# A nanobody against a HigA antidote protein

A tryptophan, flanked by valine and leucine on a helix, is the landmark of this site on a bacterial addiction module antidote protein of the HigA family. The site also takes in another helix and the N-terminal strand. Every structure and outcome here is a computed prediction, untested by experiment.

Target sequence: MTVIIRKRRPTAPGEILIESILRPRGISISRFAEAVGCSRKHMSDIVNGKVRVEGNMAARIGKVLGTSAQVWINLQAAVDGFEAERAMRRWKPRMTFPPMDQAA

Starting nanobody: QVQLVESGGGLVQAGGSLRLSCAASGSIGSPILMGWYRQAPGKQRELVATILFGSIINYADSVKGRFTISRDNAKNTVYLQMNSLKPEDTAVYYCRHLYNGPRGAVDYWGQGTQVTVSS

Predicted complex (target, then binder):
Amino acid sequence: MTVIIRKRRPTAPGEILIESILRPRGISISRFAEAVGCSRKHMSDIVNGKVRVEGNMAARIGKVLGTSAQVWINLQAAVDGFEAERAMRRWKPRMTFPPMDQAA
Amino acid sequence: QVQLVESGGGLVQAGGSLRLSCAASGSIGSPILMGWYRQAPGKQRELVATILFGSIINYADSVKGRFTISRDNAKNTVYLQMNSLKPEDTAVYYCRHLYNGPRGAVDYWGQGTQVTVSS
């Protein structure tokens, strides 16, 4: 039977980086930090989900690994959306506009 | 909902080959990761081979050059071609699909298929 694990929190770009690329390939955090041009501390914070992957860093990671910047930006965007909705769950709009009709 | 069915495992002599298949049904959209993991008795599950973002292939160092991950054009089946098998490749092999989005992540794992490599 297929096992299903559902997580409310999106997978962060650092999680994919360390678990699916760096560790399997035997690339240390220090060596990867050197490759992208940041401190080991900063890269450690990225892989542990403490620091966002900004557009410039996404581009550097993409160049080092042979990916587009966009795949890393998309992973971070999912986290950002989740965090924003959570932070704003008690915020109330001063007004709303009627929902727009949607074409079939 | 997604169902993953592994096949192709079995008993094989060292130096032999096996081809694993993972068929997905009920798929909705594209996973950010599909691939194979394995777990030997008393050990933690480890990555064997993955396809990230639909195109980026990663292998564990221990299988690089011997194993090849691939998928069909419809992207509903992922394969693991295992050549030059060694006794240390003995494990249960699991197929994984990871779906990710702003409302969360859904990780699908197959039931696993046993691969046993005898000396």
């Amino acid at each position: 039977m297929t096992v299903i694990i559902r997580k409310r929190r999106p997978t962060a770009p650092g999680e994919i980086l360390i678990e699916s690329i760096l560790r399997p390939r035997g690339i240390s955090i220090s060596r990867f930090a050197e490759a992208v041009g940041c401190s080991r501390k900063h890269m450690s914070d990225i892989v542990n989900g403490k620091v966002r992957v900004e557009g410039n860093m996404a581009a550097r990671i993409g160049k080092v690994l042979g990916t587009s910047a966009q795949v890393w930006i998309n992973l971070q965007a999912a986290v950002d959306g989740f965090e924003a909705e959570r932070a704003m769950r008690r915020w109330k709009p001063r007004m709303t506009f009627p929902p727009m009709d949607q074409a079939a | 909902q997604v169902q993953l069915v592994e096949s192709g495992g079995g008993l094989v002599q060292a130096g032999g080959s096996l081809r694993l298949s993972c068929a997905a049904s009920g798929s909705i959209g594209s996973p950010i990761l599909m691939g194979w993991y394995r777990q030997a008795p008393g050990k933690q599950r480890e990555l064997v081979a993955t396809i990230l973002f639909g195109s980026i292939i990663n292998y564990a160092d221990s299988v690089k050059g011997r194993f090849t991950i691939s998928r069909d054009n419809a992207k509903n089946t992922v394969y693991l071609q295992m050549n030059s098998l060694k006794p240390e490749d003995t494990a249960v092999y699991y197929c994984r699909h990871l779906y990710n989005g702003p409302r969360g992540a859904v990780d699908y794992w197959g039931q696993g298929t046993q691969v046993t490599v005898s000396s």

Numbering is sequential along each chain, with no antibody scheme applied. At the start, the binder's F53 in CDR2 lies against target V71, W72 and L75. Binder A105 and D107 in CDR3, with framework W109, make backbone hydrogen bonds to target K7, I5 and V3.

## CDR2 and the helix ending at target R25

We begin with N58→V + A105→S, which ranks higher than the starting design. In CDR2, position 58 trades a hydrogen bond to target R25 for packing against target I21 and R25, whose long aliphatic stem plausibly suits valine. Serine keeps the backbone bond to target K7. This step cannot separate the two mutations, and both carry forward as the current lead.

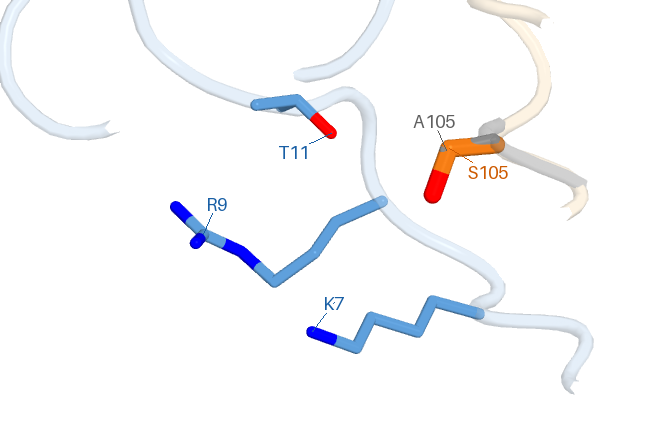
A105→S beside target K7, R9 and T11, with the old side chain gray, the new one orange and target residues blue. The close-ups each come from a single predicted structure, whose polar contacts are dashed; the description keeps to bonds found in a majority of the models.

With L33→Y + V58→S + D107→K, predicted affinity falls sharply, so the lead stands. The CDR1 tyrosine rests on target S20, and serine hydrogen-bonds to target S20 and R25 but leaves I21. Lysine loses the backbone bond to target I5, and the one to target K7 goes too. The new contacts probably cannot make up for weaker strand pairing.

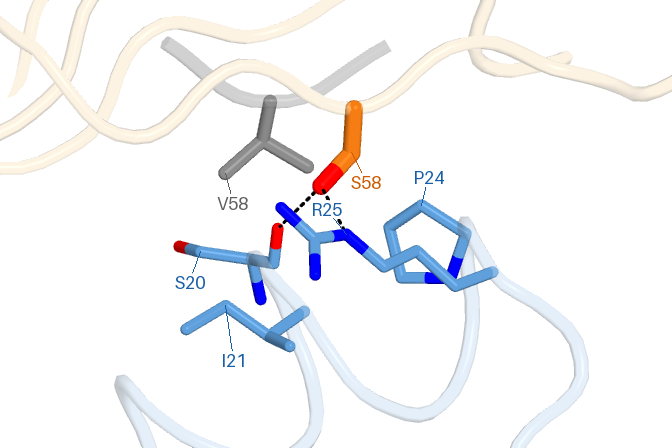
V58→S with target S20, I21, P24 and R25.

## CDR3 along the N-terminal strand and loop

L98→I + G101→I + P102→T ranks far lower. In the lead, binder L98 and G101 only graze the target, while P102 sits on target A78. The mutant cannot be placed reliably, so there are no new contacts to explain the result. Three β-branched residues may disfavor the loop's shape.

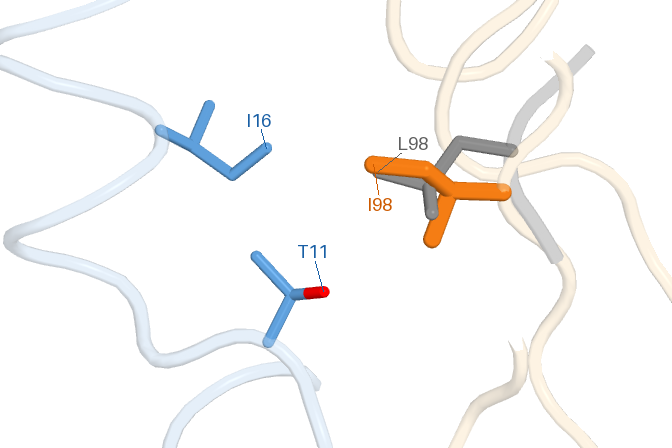
L98→I with target T11 and I16.

The next step, V58→A + R103→H + V106→Y, is expected to hurt. The histidine backbone and the tyrosine both gain hydrogen bonds to target R6. Alanine, however, gives up valine's packing against target I21 and R25, a loss that may outweigh those bonds.

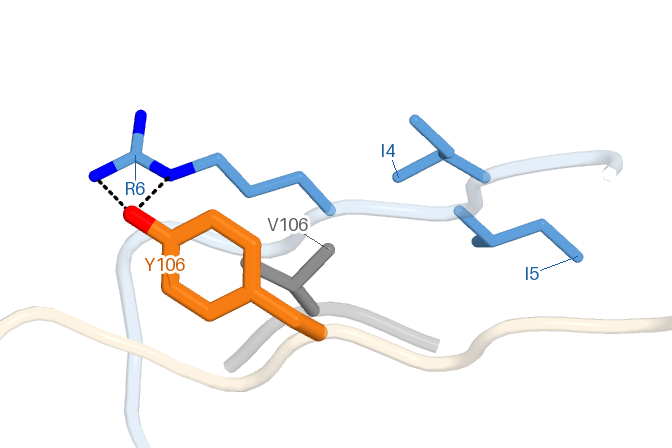
V106→Y alongside target I4, I5 and R6.

S30→F + N100→Q + S105→D is computed to be unfavorable. Position 30 in CDR1 makes no lasting contact with either side chain. Binder N100 had nestled against target P10 and T11, bonding to the T11 backbone, whereas the longer glutamine merely brushes the helix around target L75. Aspartate takes over the contacts with target P10 and T11, apparently without recovering the cost.

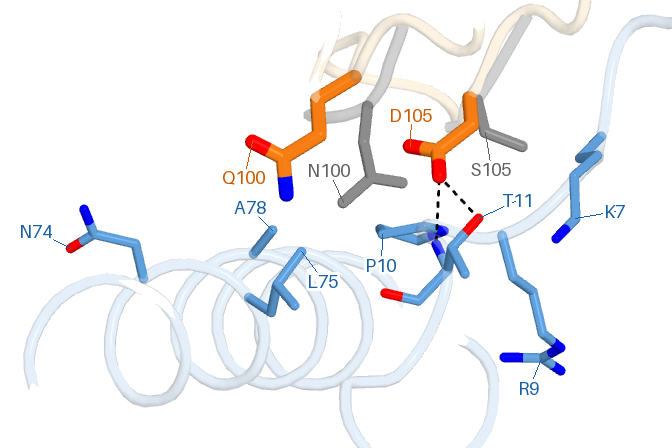
S105→D and N100→Q among target K7, P10, T11, N74, L75 and A78.

For G101→F + R103→G + S105→N, the prediction is strongly deleterious. Neither phenylalanine nor the new glycine finds a steady partner, and asparagine exchanges the backbone bond to target K7 for contacts with target P10 and T11. The nanobody shifts, and its framework L4 loses a bond to target T2.

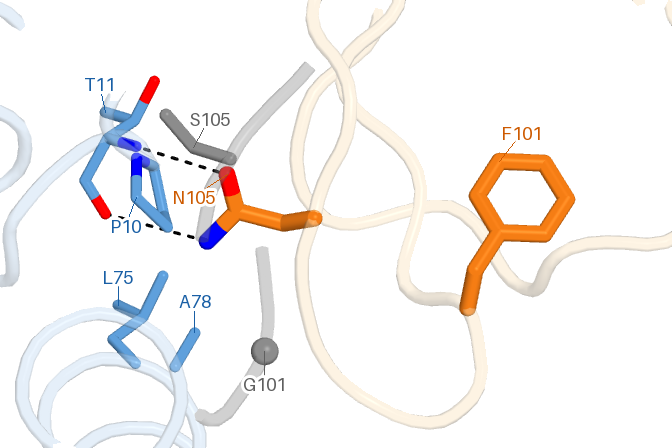
S105→N and G101→F near target P10, T11, L75 and A78, with the old binder laid onto the new pose.

Y59→H + Y108→Q ranks lower than the lead. Position 59 in CDR2 is peripheral before and after. Binder Y108 covers target T2 and I4, while glutamine reaches only I4, which suggests that a broad ring suits this face of the strand.

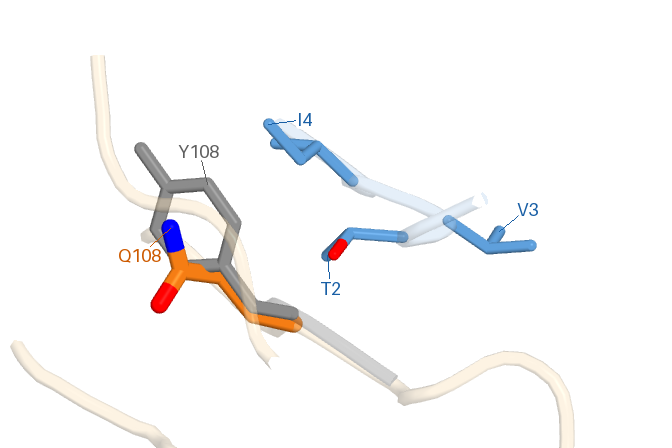
Y108→Q against target T2, V3 and I4.

Predicted affinity drops steeply with N100→Y + P102→L. Tyrosine leaves target P10 and T11 to lie on target N74 and L75 and bond to the V71 backbone. Leucine loses proline's contact with target A78, and the backbone bond to target K7 disappears. As with glutamine, a larger residue at 100 seems not to fit asparagine's niche.

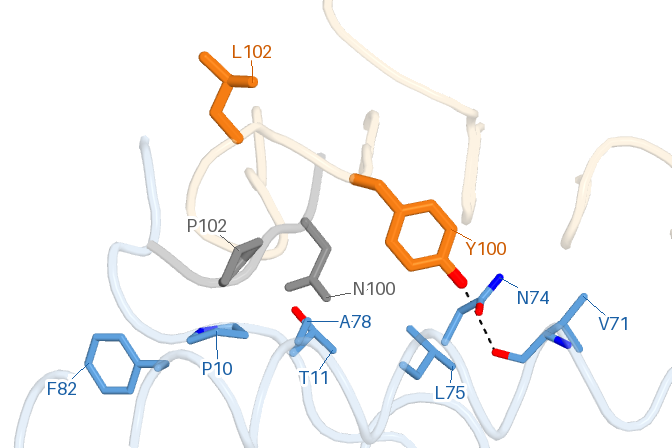
N100→Y and P102→L with target P10, T11, V71, N74, L75 and A78.

## The patch around target W72

L52→M + F53→K + Y59→L is computed to be highly unfavorable. Methionine settles on target I16 in place of S20 and I21, and position 59 loses its faint contact. Where phenylalanine covered target V71, W72 and L75, lysine only skims V71. Replacing an aromatic ring with a charge beside this greasy patch is a likely cost, though it is not tested alone.

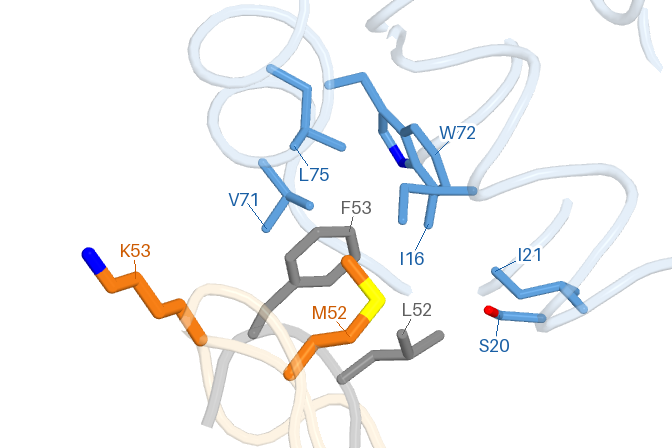
L52→M and F53→K facing target I16, S20, I21, V71, W72 and L75.

## The tip of CDR3

V58→N + G104→Y + S105→A, which amounts to the starting sequence with a tyrosine at 104, ranks far below the lead. The nanobody docks differently: tyrosine lies on target A77 and A78, and the backbone at 105 pairs with target N74 instead of K7. Asparagine bonds to the backbone of target E19, and valine's packing is gone.

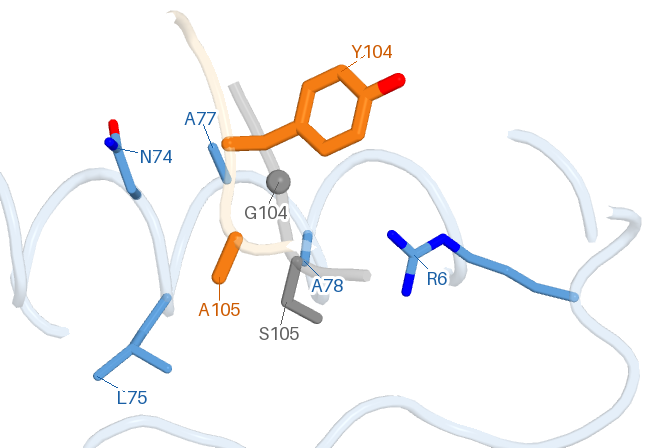
S105→A and G104→Y near target R6, N74, L75, A77 and A78, with the old binder superposed on the new pose.

L98→Y + P102→L is predicted to be deleterious. Tyrosine turns a glancing contact with target T11 into packing and a hydrogen bond, and position 102 moves from target A78 to G81. These reasonable-looking contacts do not explain the loss.

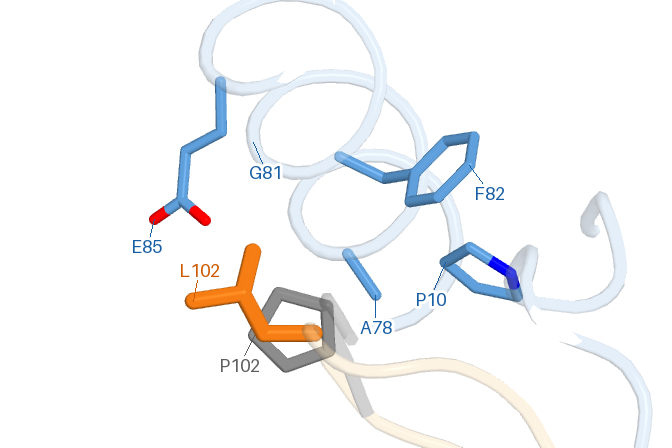
P102→L with target P10, A78, G81, F82 and E85.

G104→Y + S105→A lowers predicted affinity. Where glycine made only light contact, tyrosine leans on target R8 and F82, and the backbone bond from 105 slips from target K7 to R8. Binder R96 also comes near the like charge of target R8. This variant differs from the earlier one with tyrosine at 104 only in keeping V58, and its smaller loss supports valine over asparagine there.

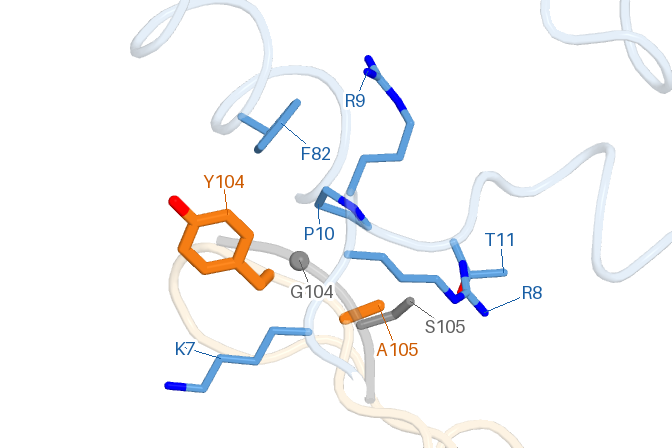
S105→A and G104→Y beside target K7 through T11 and F82.

## The strand's outer end and the CDR2 face

G101→S + Y108→K is expected to hurt badly. Neither new residue holds a contact, so the ring's cover of target T2 and I4 is lost, along with the bond from binder L4 to target T2. Lysine may also be unwelcome near a segment as basic as target R6 through R9.

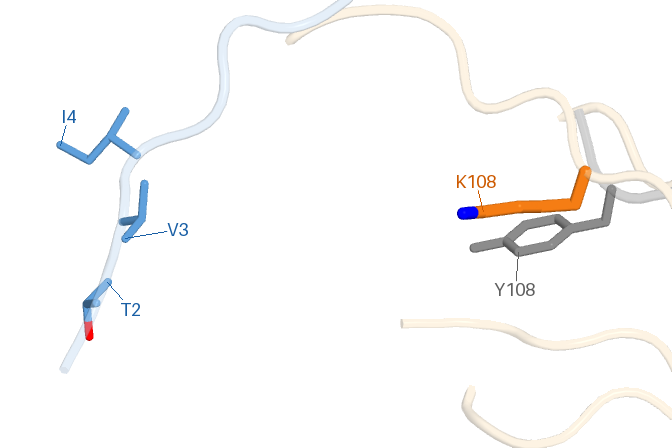
Y108→K with target T2, V3 and I4.

A large fall in predicted affinity follows V58→A + Y108→D. Alanine touches target P24 instead of I21 and R25, aspartate only brushes target I5 and R6, and the pose shifts. Since neither charge at 108 keeps the contacts with target T2 and I4, the missing ring is a simpler explanation than electrostatics.

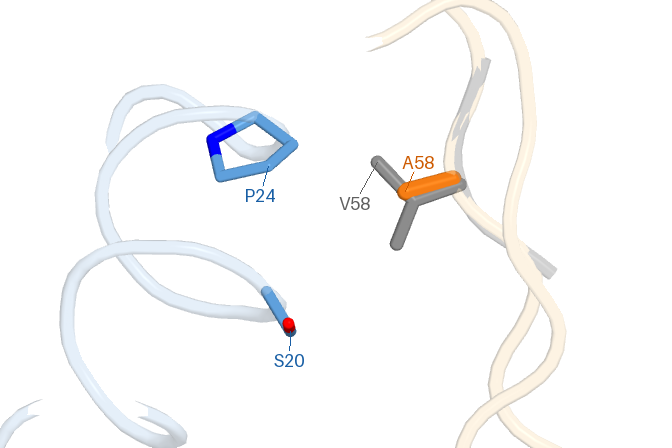
V58→A near target S20 and P24, with the old binder laid onto the new pose.

F53→P + V58→K + G101→P ranks far lower. No dependable complex emerges, so we can reason only from the lead. The mutations remove the ring from target W72, put a positive charge near target R25 and constrain two loops with proline, any of which could be costly.

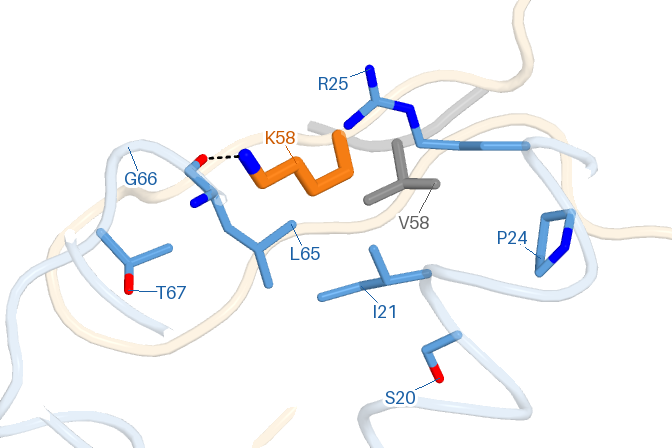
V58→K with target S20, I21, P24, R25 and L65 through T67.

## The hydrophobic rim

I56→L + P102→I + V106→I is predicted to be beneficial and becomes the current lead. Position 56 stays on target T67 and position 106 on target R6, while 102 moves from target A78 to G81. A closer hydrophobic fit is plausible, but no single mutation can take the credit. Leucine at 102 also reached target G81 in a lower-ranking design, so that contact is no guarantee.

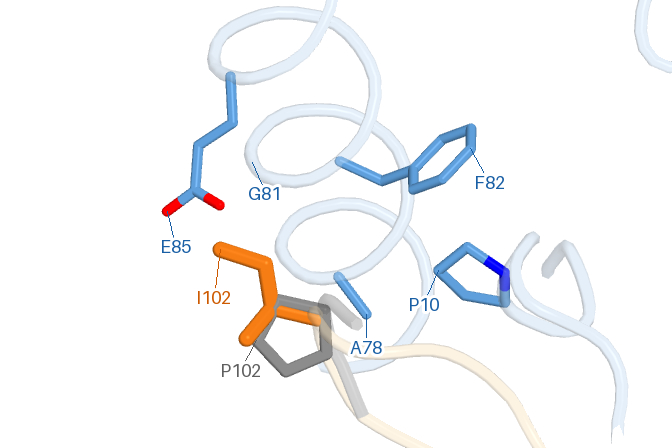
P102→I with target P10, A78, G81, F82 and E85.

On this new lead, I32→F + R103→Y is computed to be unfavorable and is not kept. In CDR1, phenylalanine retains the contact with target I16 and adds target T11 and L75, while position 103 stays at the fringe near target K7 and R8. The contacts offer no clear reason for the decline.

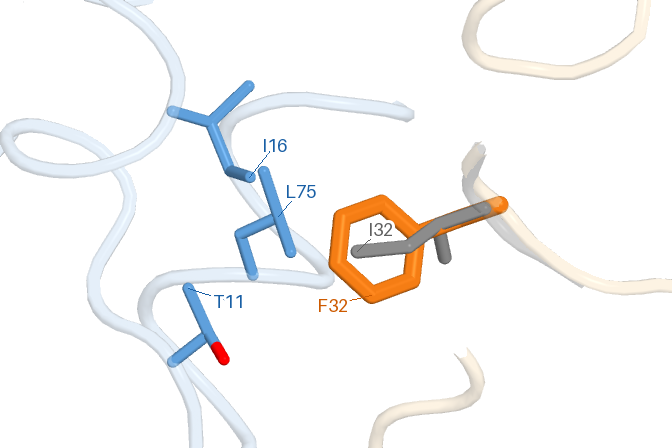
I32→F among target T11, I16 and L75.

## The interface as a whole

The best design carries I56→L + N58→V + P102→I + A105→S + V106→I. It ranks higher than the start, and its interface is predicted with confidence.

Final nanobody: QVQLVESGGGLVQAGGSLRLSCAASGSIGSPILMGWYRQAPGKQRELVATILFGSLIVYADSVKGRFTISRDNAKNTVYLQMNSLKPEDTAVYYCRHLYNGIRGSIDYWGQGTQVTVSS

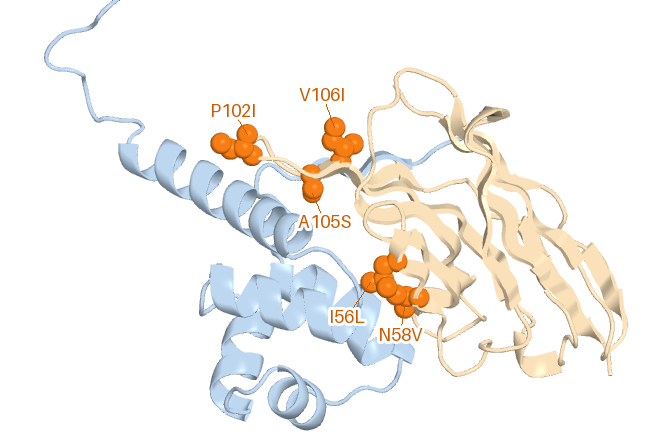
The final complex, with the target pale blue, the binder pale orange and side chains that differ from the start as orange spheres.

The predictions favor a binder that pairs with the target's N-terminal strand and covers its helices with nonpolar side chains. Binder positions 105, 107 and 109 supply backbone bonds to target K7, I5 and V3. Between them, the preferred residues are a branched aliphatic at 106 against target R6 and tyrosine at 108 over target T2 and I4. In the rest of CDR3, they are a compact asparagine at 100 for target P10 and T11 and glycines at 101 and 104, with isoleucine accommodated at 102.

In CDR2, the predictions favor an aromatic ring at 53 on the target W72 patch, aliphatic residues at 52 and 56, and valine at 58 against target I21 and R25. They disfavor polar or charged replacements for binder F53, V58 and Y108, extra bulk at 100, 101 or 104, and new hydrogen bonds gained at the expense of strand pairing. Because the mutations come in groups, most of these single-position preferences remain inferences.